A binder to this site on an HPr domain-containing protein from Bacillota had to meet two kinds of chemistry. A helical patch offered aliphatic side chains and glycines, while the neighbouring strand and loop presented aromatic rings, polar groups and a backbone edge available for hydrogen bonding.

Target sequence: MRERKIKMTPAEVQNFVNEASKCDFDIDISYNHYIVDAKSILGVMGLDFRSILTLQYAGHNDEFERYVSRLAIA

Starting minibinder, 90 residues: SLMLIIREALQKFMQKLDAAELAGNLNPDKIAAALEELKDDASSDFESVDVRLEQDPDDPNLYHINITFKPFGGSESDDFKVQIKIRLDQ

Co-folded model of the target and the binder:
């Protein structure tokens, strides 16, 4: 299980969801007590983008890792 | 647009729950009440809004929320579906 801390702007949401959707494994994105499917544009749009978001997933995709690294806080 | 209306409805729903948590009051009854408020808030913009709140069968602290926004004059394939999970630490 991998966990990544990221931050994104509303303008980046569509691209993020597109990249998450290319993965053949489930990806959860969360903050506080809310958890949504990272492949769901409606769910991700509802998140608080002022907050640091947490990604959780068990799979691996090189393109996704490169994309997420550009959004990563640490 | 309907997407923007949905975004605002979801953000208002989460703000109500955040306020309940700060007051020490976040529980399944407050989640259900906030979902009913979401339905009322969106009722003028959609033919119907269906909400379901279900406790996870394996984790008593995890709740599944399913919301379906049905647009006016649409078919089932036009529905907007949102799934949110909420973890309560009790």
């Amino acid at each position: 299980m991998r966990e990544r801390k990221i931050k994104m702007t509303p303008a980046e949401v569509q691209n993020f969801v597109n990249e998450a959707s290319k993965c053949d494994f489930d990806i959860d994105i969360s903050y506080n007590h809310y958890i949504v499917d990272a492949k769901s544009i409606l769910g991700v749009m509802g998140l608080d983008f002022r907050s640091i978001l947490t990604l959780q997933y068990a799979g691996h995709n090189d393109e996704f890792e490169r994309y997420v690294s550009r959004l990563a806080i640490a | 647009s309907l997407m923007l209306i949905i975004r605002e409805a979801l953000q208002k729903f989460m703000q109500k729950l955040d306020a309940a948590e700060l007051a020490g009051n976040l529980n399944p009854d407050k989640i259900a009440a906030a979902l009913e408020e979401l339905k009322d808030d969106a009722s003028s913009d959609f033919e119907s809004v269906d909400v379901r709140l279900e406790q996870d069968p394996d984790d008593p602290n995890l709740y599944h929320i399913n919301i379906t926004f049905k647009p006016f004059g649409g078919s089932e394939s036009d529905d907007f579906k949102v799934q949110i999970k909420i973890r309560l630490d009790q």

All structures were computational predictions, and all outcomes came from scoring the modelled interface, not from measurement.

In the starting design, the binder's first helix spanned both regions. Its M3, I6, R7, L10 and Q11 covered the patch formed by target I41, L42, M45 and G46, while M14, L17, D18 and E21 met target Y31 to Y34. Binder loop residue L26 rested against target H33. On the binder's third strand, F80 and V82 touched target L42, I84 met target V36, and I86 met target Y34. Binder K85 and R87 paired backbone to backbone with target I35 and H33, respectively, and K85 formed a salt bridge with target D28.

Each variant was compared with the parent, the best design at that point. Residues below belong to the binder unless assigned to the target.

## Variant 1: positions 17 and 80

L17->I with F80->T was far inferior by the score. In the parent, helical L17 lay against target Y34 and strand residue F80 against target L42. The variant could not be placed reliably on the target, so its contacts were unknown. Disturbing two hydrophobic supports at once may have been responsible, and neither edit was kept.

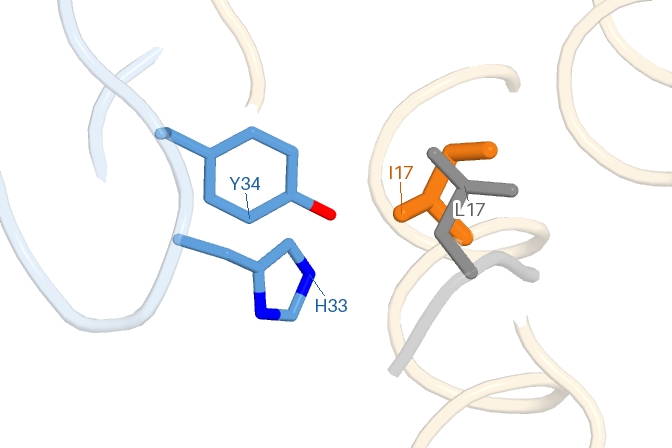
The L17->I edit near target H33 and Y34, with the old side chain in gray, the new one in orange and target residues in blue. Only one of the repeated predictions is pictured each time, with dashes for its possible hydrogen bonds; the text goes by what most predictions agree on, which may be fewer bonds.

## Variant 2: position 10

L10->Q was superior by the score and became the parent. Glutamine preserved leucine's contact with target G46 and added a hydrogen bond to the backbone of target L42. Nearby on the first helix, R7 and Q11 gained bonds to the backbone of target M45 and L47, respectively, although Q11 and M14 lost their packing against target G46. This apparently greasy patch probably rewarded a side chain able to satisfy its exposed peptide groups.

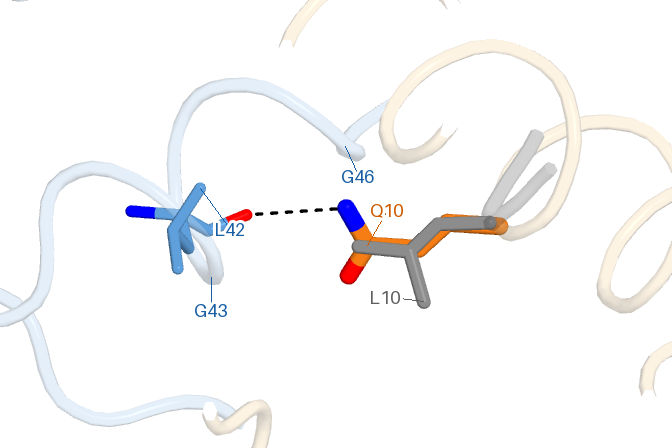
The L10->Q edit beside target L42, G43 and G46.

## Variant 3: positions 23 and 68

Combining A23->E and T68->V left the score essentially unchanged, and the parent was retained. Neither position, on the first helix and second strand respectively, had a persistent target contact before or after, consistent with the lack of effect.

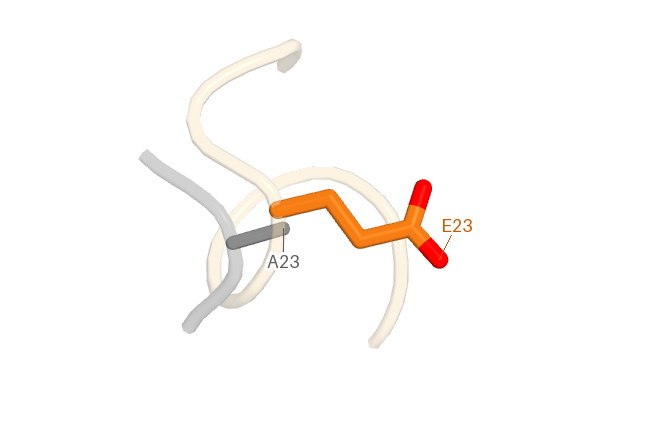
The A23->E edit, with no target residue near enough to draw.

## Variant 4: position 10

Q10->F proved far inferior to the parent and was discarded. Phenylalanine still touched target G46 but could not reproduce glutamine's hydrogen bond to the target L42 backbone. The bond from Q11 to target L47 and the contact of I84 with target V36 also disappeared, while I86 gained contact with target H33. Both leucine and phenylalanine thus fell short of glutamine, suggesting that hydrogen bonding mattered more here than hydrophobic area.

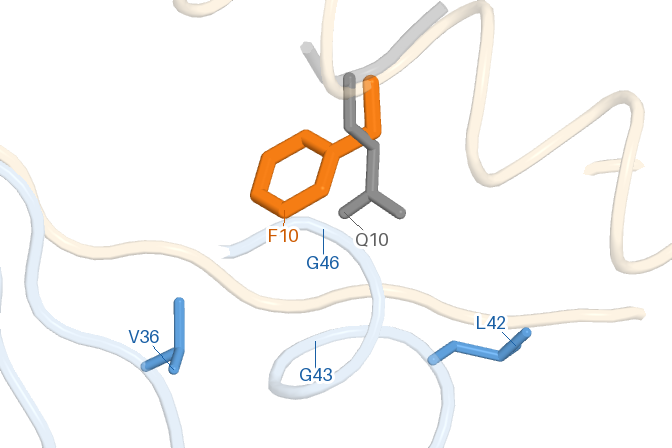
The Q10->F edit among target V36, L42, G43 and G46.

## Variant 5: position 87

By the score, R87->Q was comparable to the parent, so arginine stayed. Both residues bonded to target H33 through the backbone of the third strand, an interaction that need not depend on the side chain.

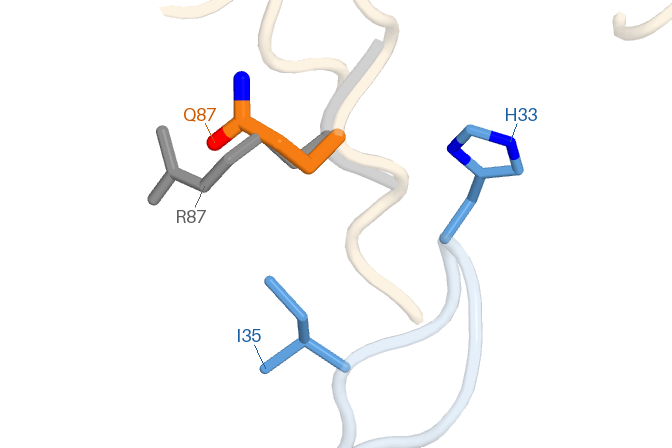
The R87->Q edit next to target H33 and I35.

## Variant 6: position 18

D18->I gave an inferior score and was not adopted. Aspartate had both touched and hydrogen-bonded to target Y34, whereas isoleucine lay against target Y31. Contacts around target Y34 were reorganized: Q10, F13 and I84 gained interactions with it, while M14 lost its backbone bond and L17 its packing. I84 also left target V36. The new contacts apparently did not make up for removing a polar anchor from the helix.

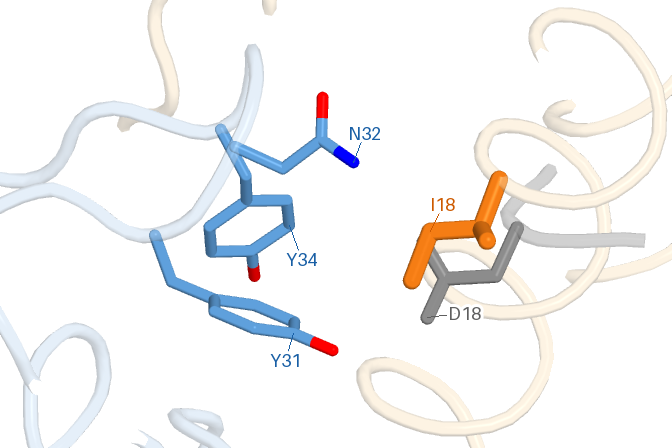
The D18->I edit with target Y31, N32 and Y34.

## Variant 7: position 17

On its own, L17->I was inferior by the score, and leucine was retained. Both isomers contacted target Y34, and M14 regained contact with target G46, so the contacts did not explain the decline. Isoleucine's branching close to the backbone may have suited the helix less well.

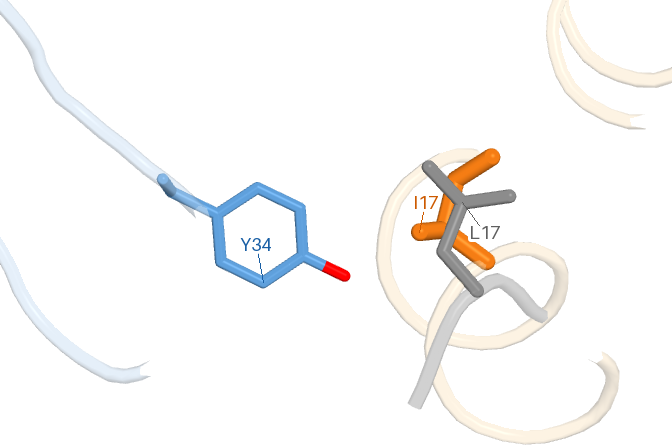
The L17->I edit beside target Y34.

## Variant 8: positions 21 and 84

The pair E21->W and I84->Y scored as far inferior, leaving the parent in place. Tryptophan remained against target H33 but lacked glutamate's hydrogen bonds to target N32 and H33. On the third strand, tyrosine kept isoleucine's contact with target V36, and elsewhere Q11 lost its bond to the target L47 backbone. Lost polar interactions or added bulk could have contributed, but the edits were not tested separately.

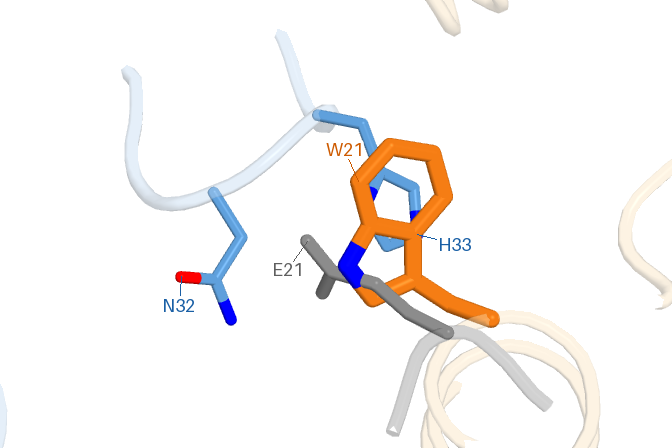
The E21->W edit near target N32 and H33.

## Variant 9: positions 6 and 7

With I6->W and R7->F, the design was far inferior by the score, and both edits were dropped. Where I6 had only grazed target L42, tryptophan packed against it and bonded to its backbone. Phenylalanine maintained arginine's packing with target M45 but not its hydrogen bond to that residue's backbone. Q10 and Q11 also lost their bonds to target L42 and L47. Together, the two rings seem to have disrupted the polar network along this part of the helix.

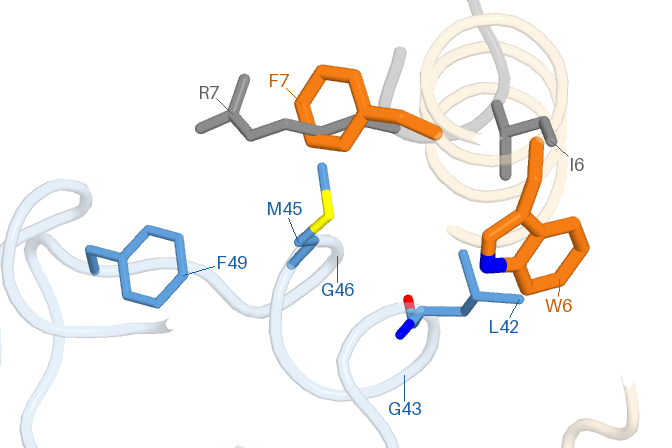
The I6->W and R7->F edits with target L42, G43, M45, G46 and F49.

## Variant 10: position 14

M14->L scored about level with the parent and was not carried forward. Methionine had packed against target Y34 and bonded to it through the binder backbone; leucine touched target Y31 and Y34 without that bond. I6 and Q11 gained packing with target M45 and G46, respectively, while R7 lost its bond to target M45. These gains and losses may have cancelled.

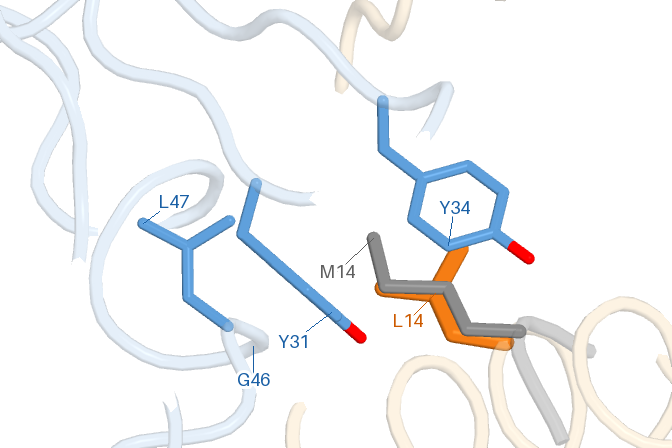
The M14->L edit among target Y31, Y34, G46 and L47.

## Variant 11: position 67

I67->L made no appreciable difference to the score, and the parent stood. The exchange preserved hydrophobic character on the second strand, where neither residue made lasting contact with the target.

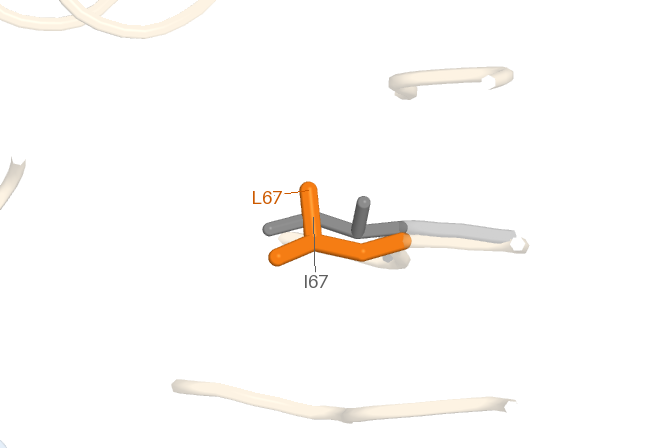
The I67->L edit, too far from the target for any of its residues to appear.

## Variant 12: positions 21 and 81

E21->D together with K81->H was superior by the score, and both entered the parent. The shorter aspartate kept the hydrogen bond and packing with target H33 but gave up the bond to target N32. Histidine on the third strand, like lysine before it, only brushed target L42. The contacts at these positions offered no clear explanation. A less flexible acid or reduced positive charge might have helped, but neither edit could be credited alone.

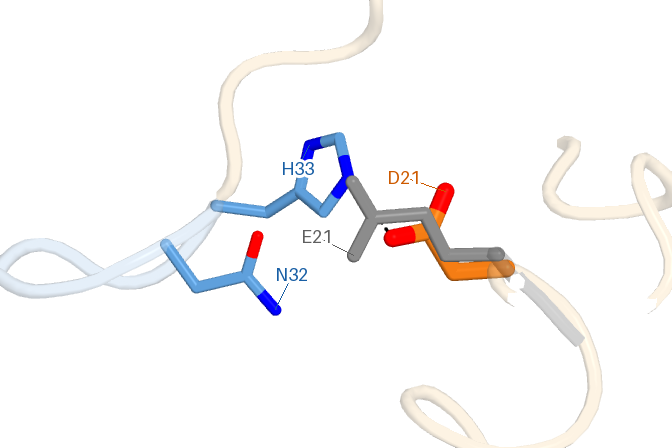
The E21->D edit beside target N32 and H33.

## Variant 13: position 18

A far inferior score followed D18->W, which was rejected. In this parent, aspartate hydrogen-bonded to target N32 and Y34 and packed against the latter. Tryptophan merely rested on target N32, although Q11 gained a bond to the target G46 backbone. As with isoleucine, the result suggested that a compact hydrogen-bond acceptor fitted here better than a hydrophobic group.

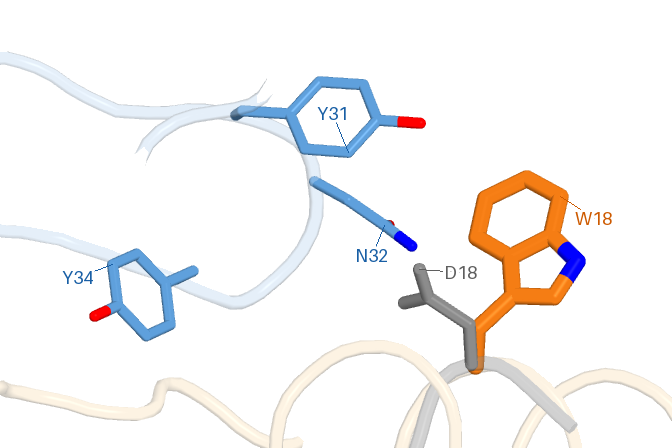
The D18->W edit near target Y31, N32 and Y34.

## Variant 14: positions 21 and 89

D21->Q combined with D89->Y was far inferior to the parent, which was kept. Glutamine still touched target H33 but lacked aspartate's hydrogen bond, and R87 also lost a backbone bond to that histidine, though their backbone pairing persisted. Loop residue D89 had made marginal contact with target H33, whereas tyrosine had no stable partner. Poorer bonding around the histidine was a plausible cause, with the share of each edit unresolved.

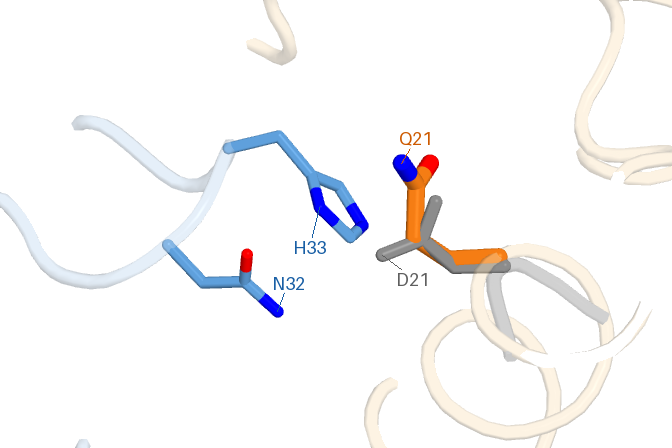
The D21->Q edit next to target N32 and H33.

## Variant 15: position 81

The score was practically indifferent to H81->M, and histidine remained. Either side chain made only glancing contact with target L42, suggesting a peripheral role for this strand position.

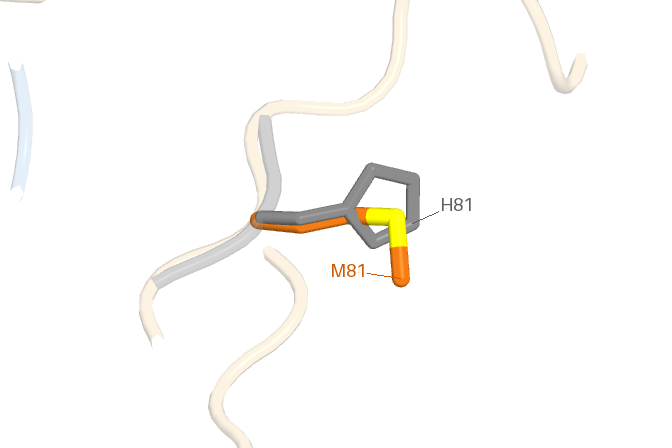
The H81->M edit, with no target residue within drawing range.

## Variant 16: positions 14 and 87

M14->Y with R87->D yielded a superior score and became the parent. Tyrosine packed against target Y34 and G46, whereas methionine had touched target Y31 and Y34 and made a backbone bond to the latter. Aspartate preserved the backbone bonds to target H33, and I84 lost contact with target V36. The ring may have fitted the space beside the target glycine, or the charge reversal may have helped. Earlier neutral edits at these positions used other residues and could not settle the question.

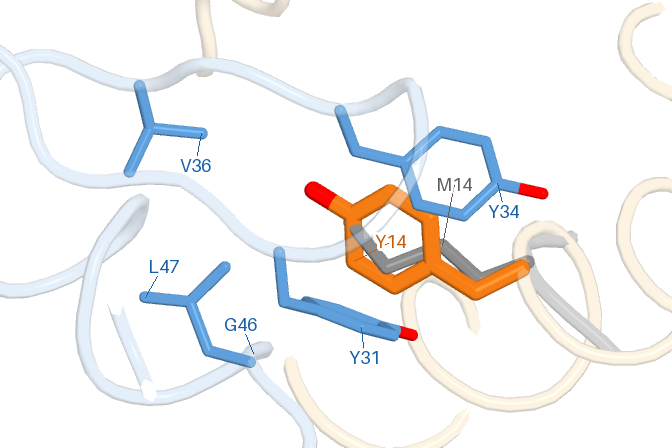
The M14->Y edit among target Y31, Y34, V36, G46 and L47.

## Variant 17: positions 22 and 83

L22->A with Q83->N was roughly equivalent by the score, and neither was adopted. Helix position 22 had no sustained target contact with either side chain. At strand position 83, both amides only skimmed target I35 and V36, so shortening probably removed little of value.

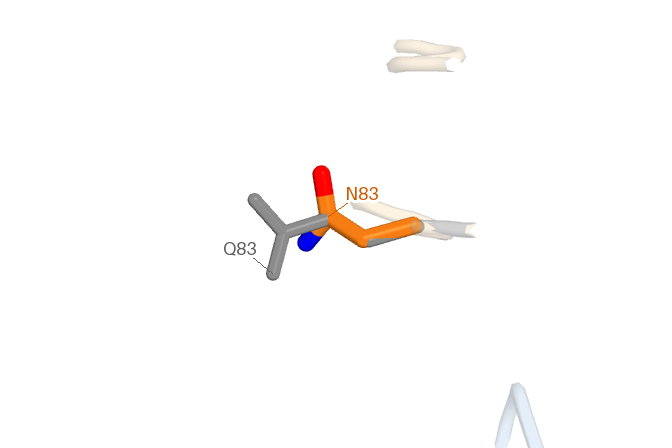
The Q83->N edit, with no target residue close enough to show.

## The resulting design

The best design was variant 16, which carried L10->Q, M14->Y, E21->D, K81->H and R87->D. It was far superior to the starting design by the score, and its interface was predicted with confidence.

Final sequence: SLMLIIREAQQKFYQKLDAADLAGNLNPDKIAAALEELKDDASSDFESVDVRLEQDPDDPNLYHINITFKPFGGSESDDFHVQIKIDLDQ

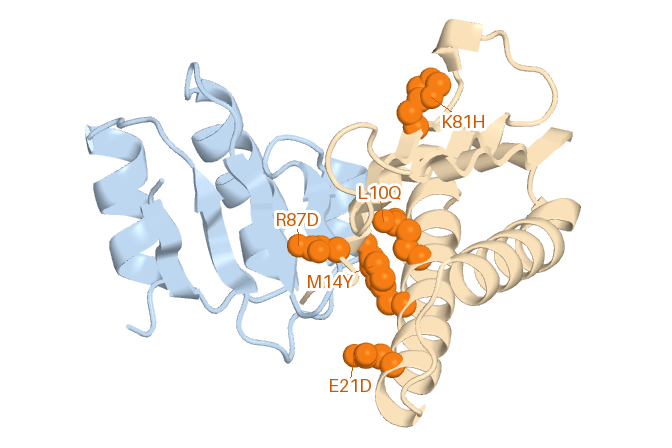
The whole final complex, with the target in pale blue, the binder in pale orange and side chains that differ from the start as orange spheres.

At the target's helical patch, the predictions favored hydrophobic packing combined with hydrogen bonds to the backbone. M3, F80 and V82 covered target L42, R7 lay against target M45, and an amide at position 10 reached the target L42 backbone. Around target N32, H33 and Y34, the preferred arrangement was leucine at 17 and short carboxylates at 18 and 21, with tyrosine at 14 spanning target Y34 and G46. The gains with Y14 and D21 were seen only in paired edits.

On the third strand, K85 supplied backbone pairing and a salt bridge to target D28, and I86 packed against target Y34, though neither was varied. Position 87 bonded through its backbone and accepted positive, neutral and negative side chains. The predictions disfavored hydrophobic residues at 10 and 18, isoleucine at 17, paired aromatics at 6 and 7, and combinations that removed the acid at 21. Above all, they argued against trading hydrogen-bonding side chains for bulky rings.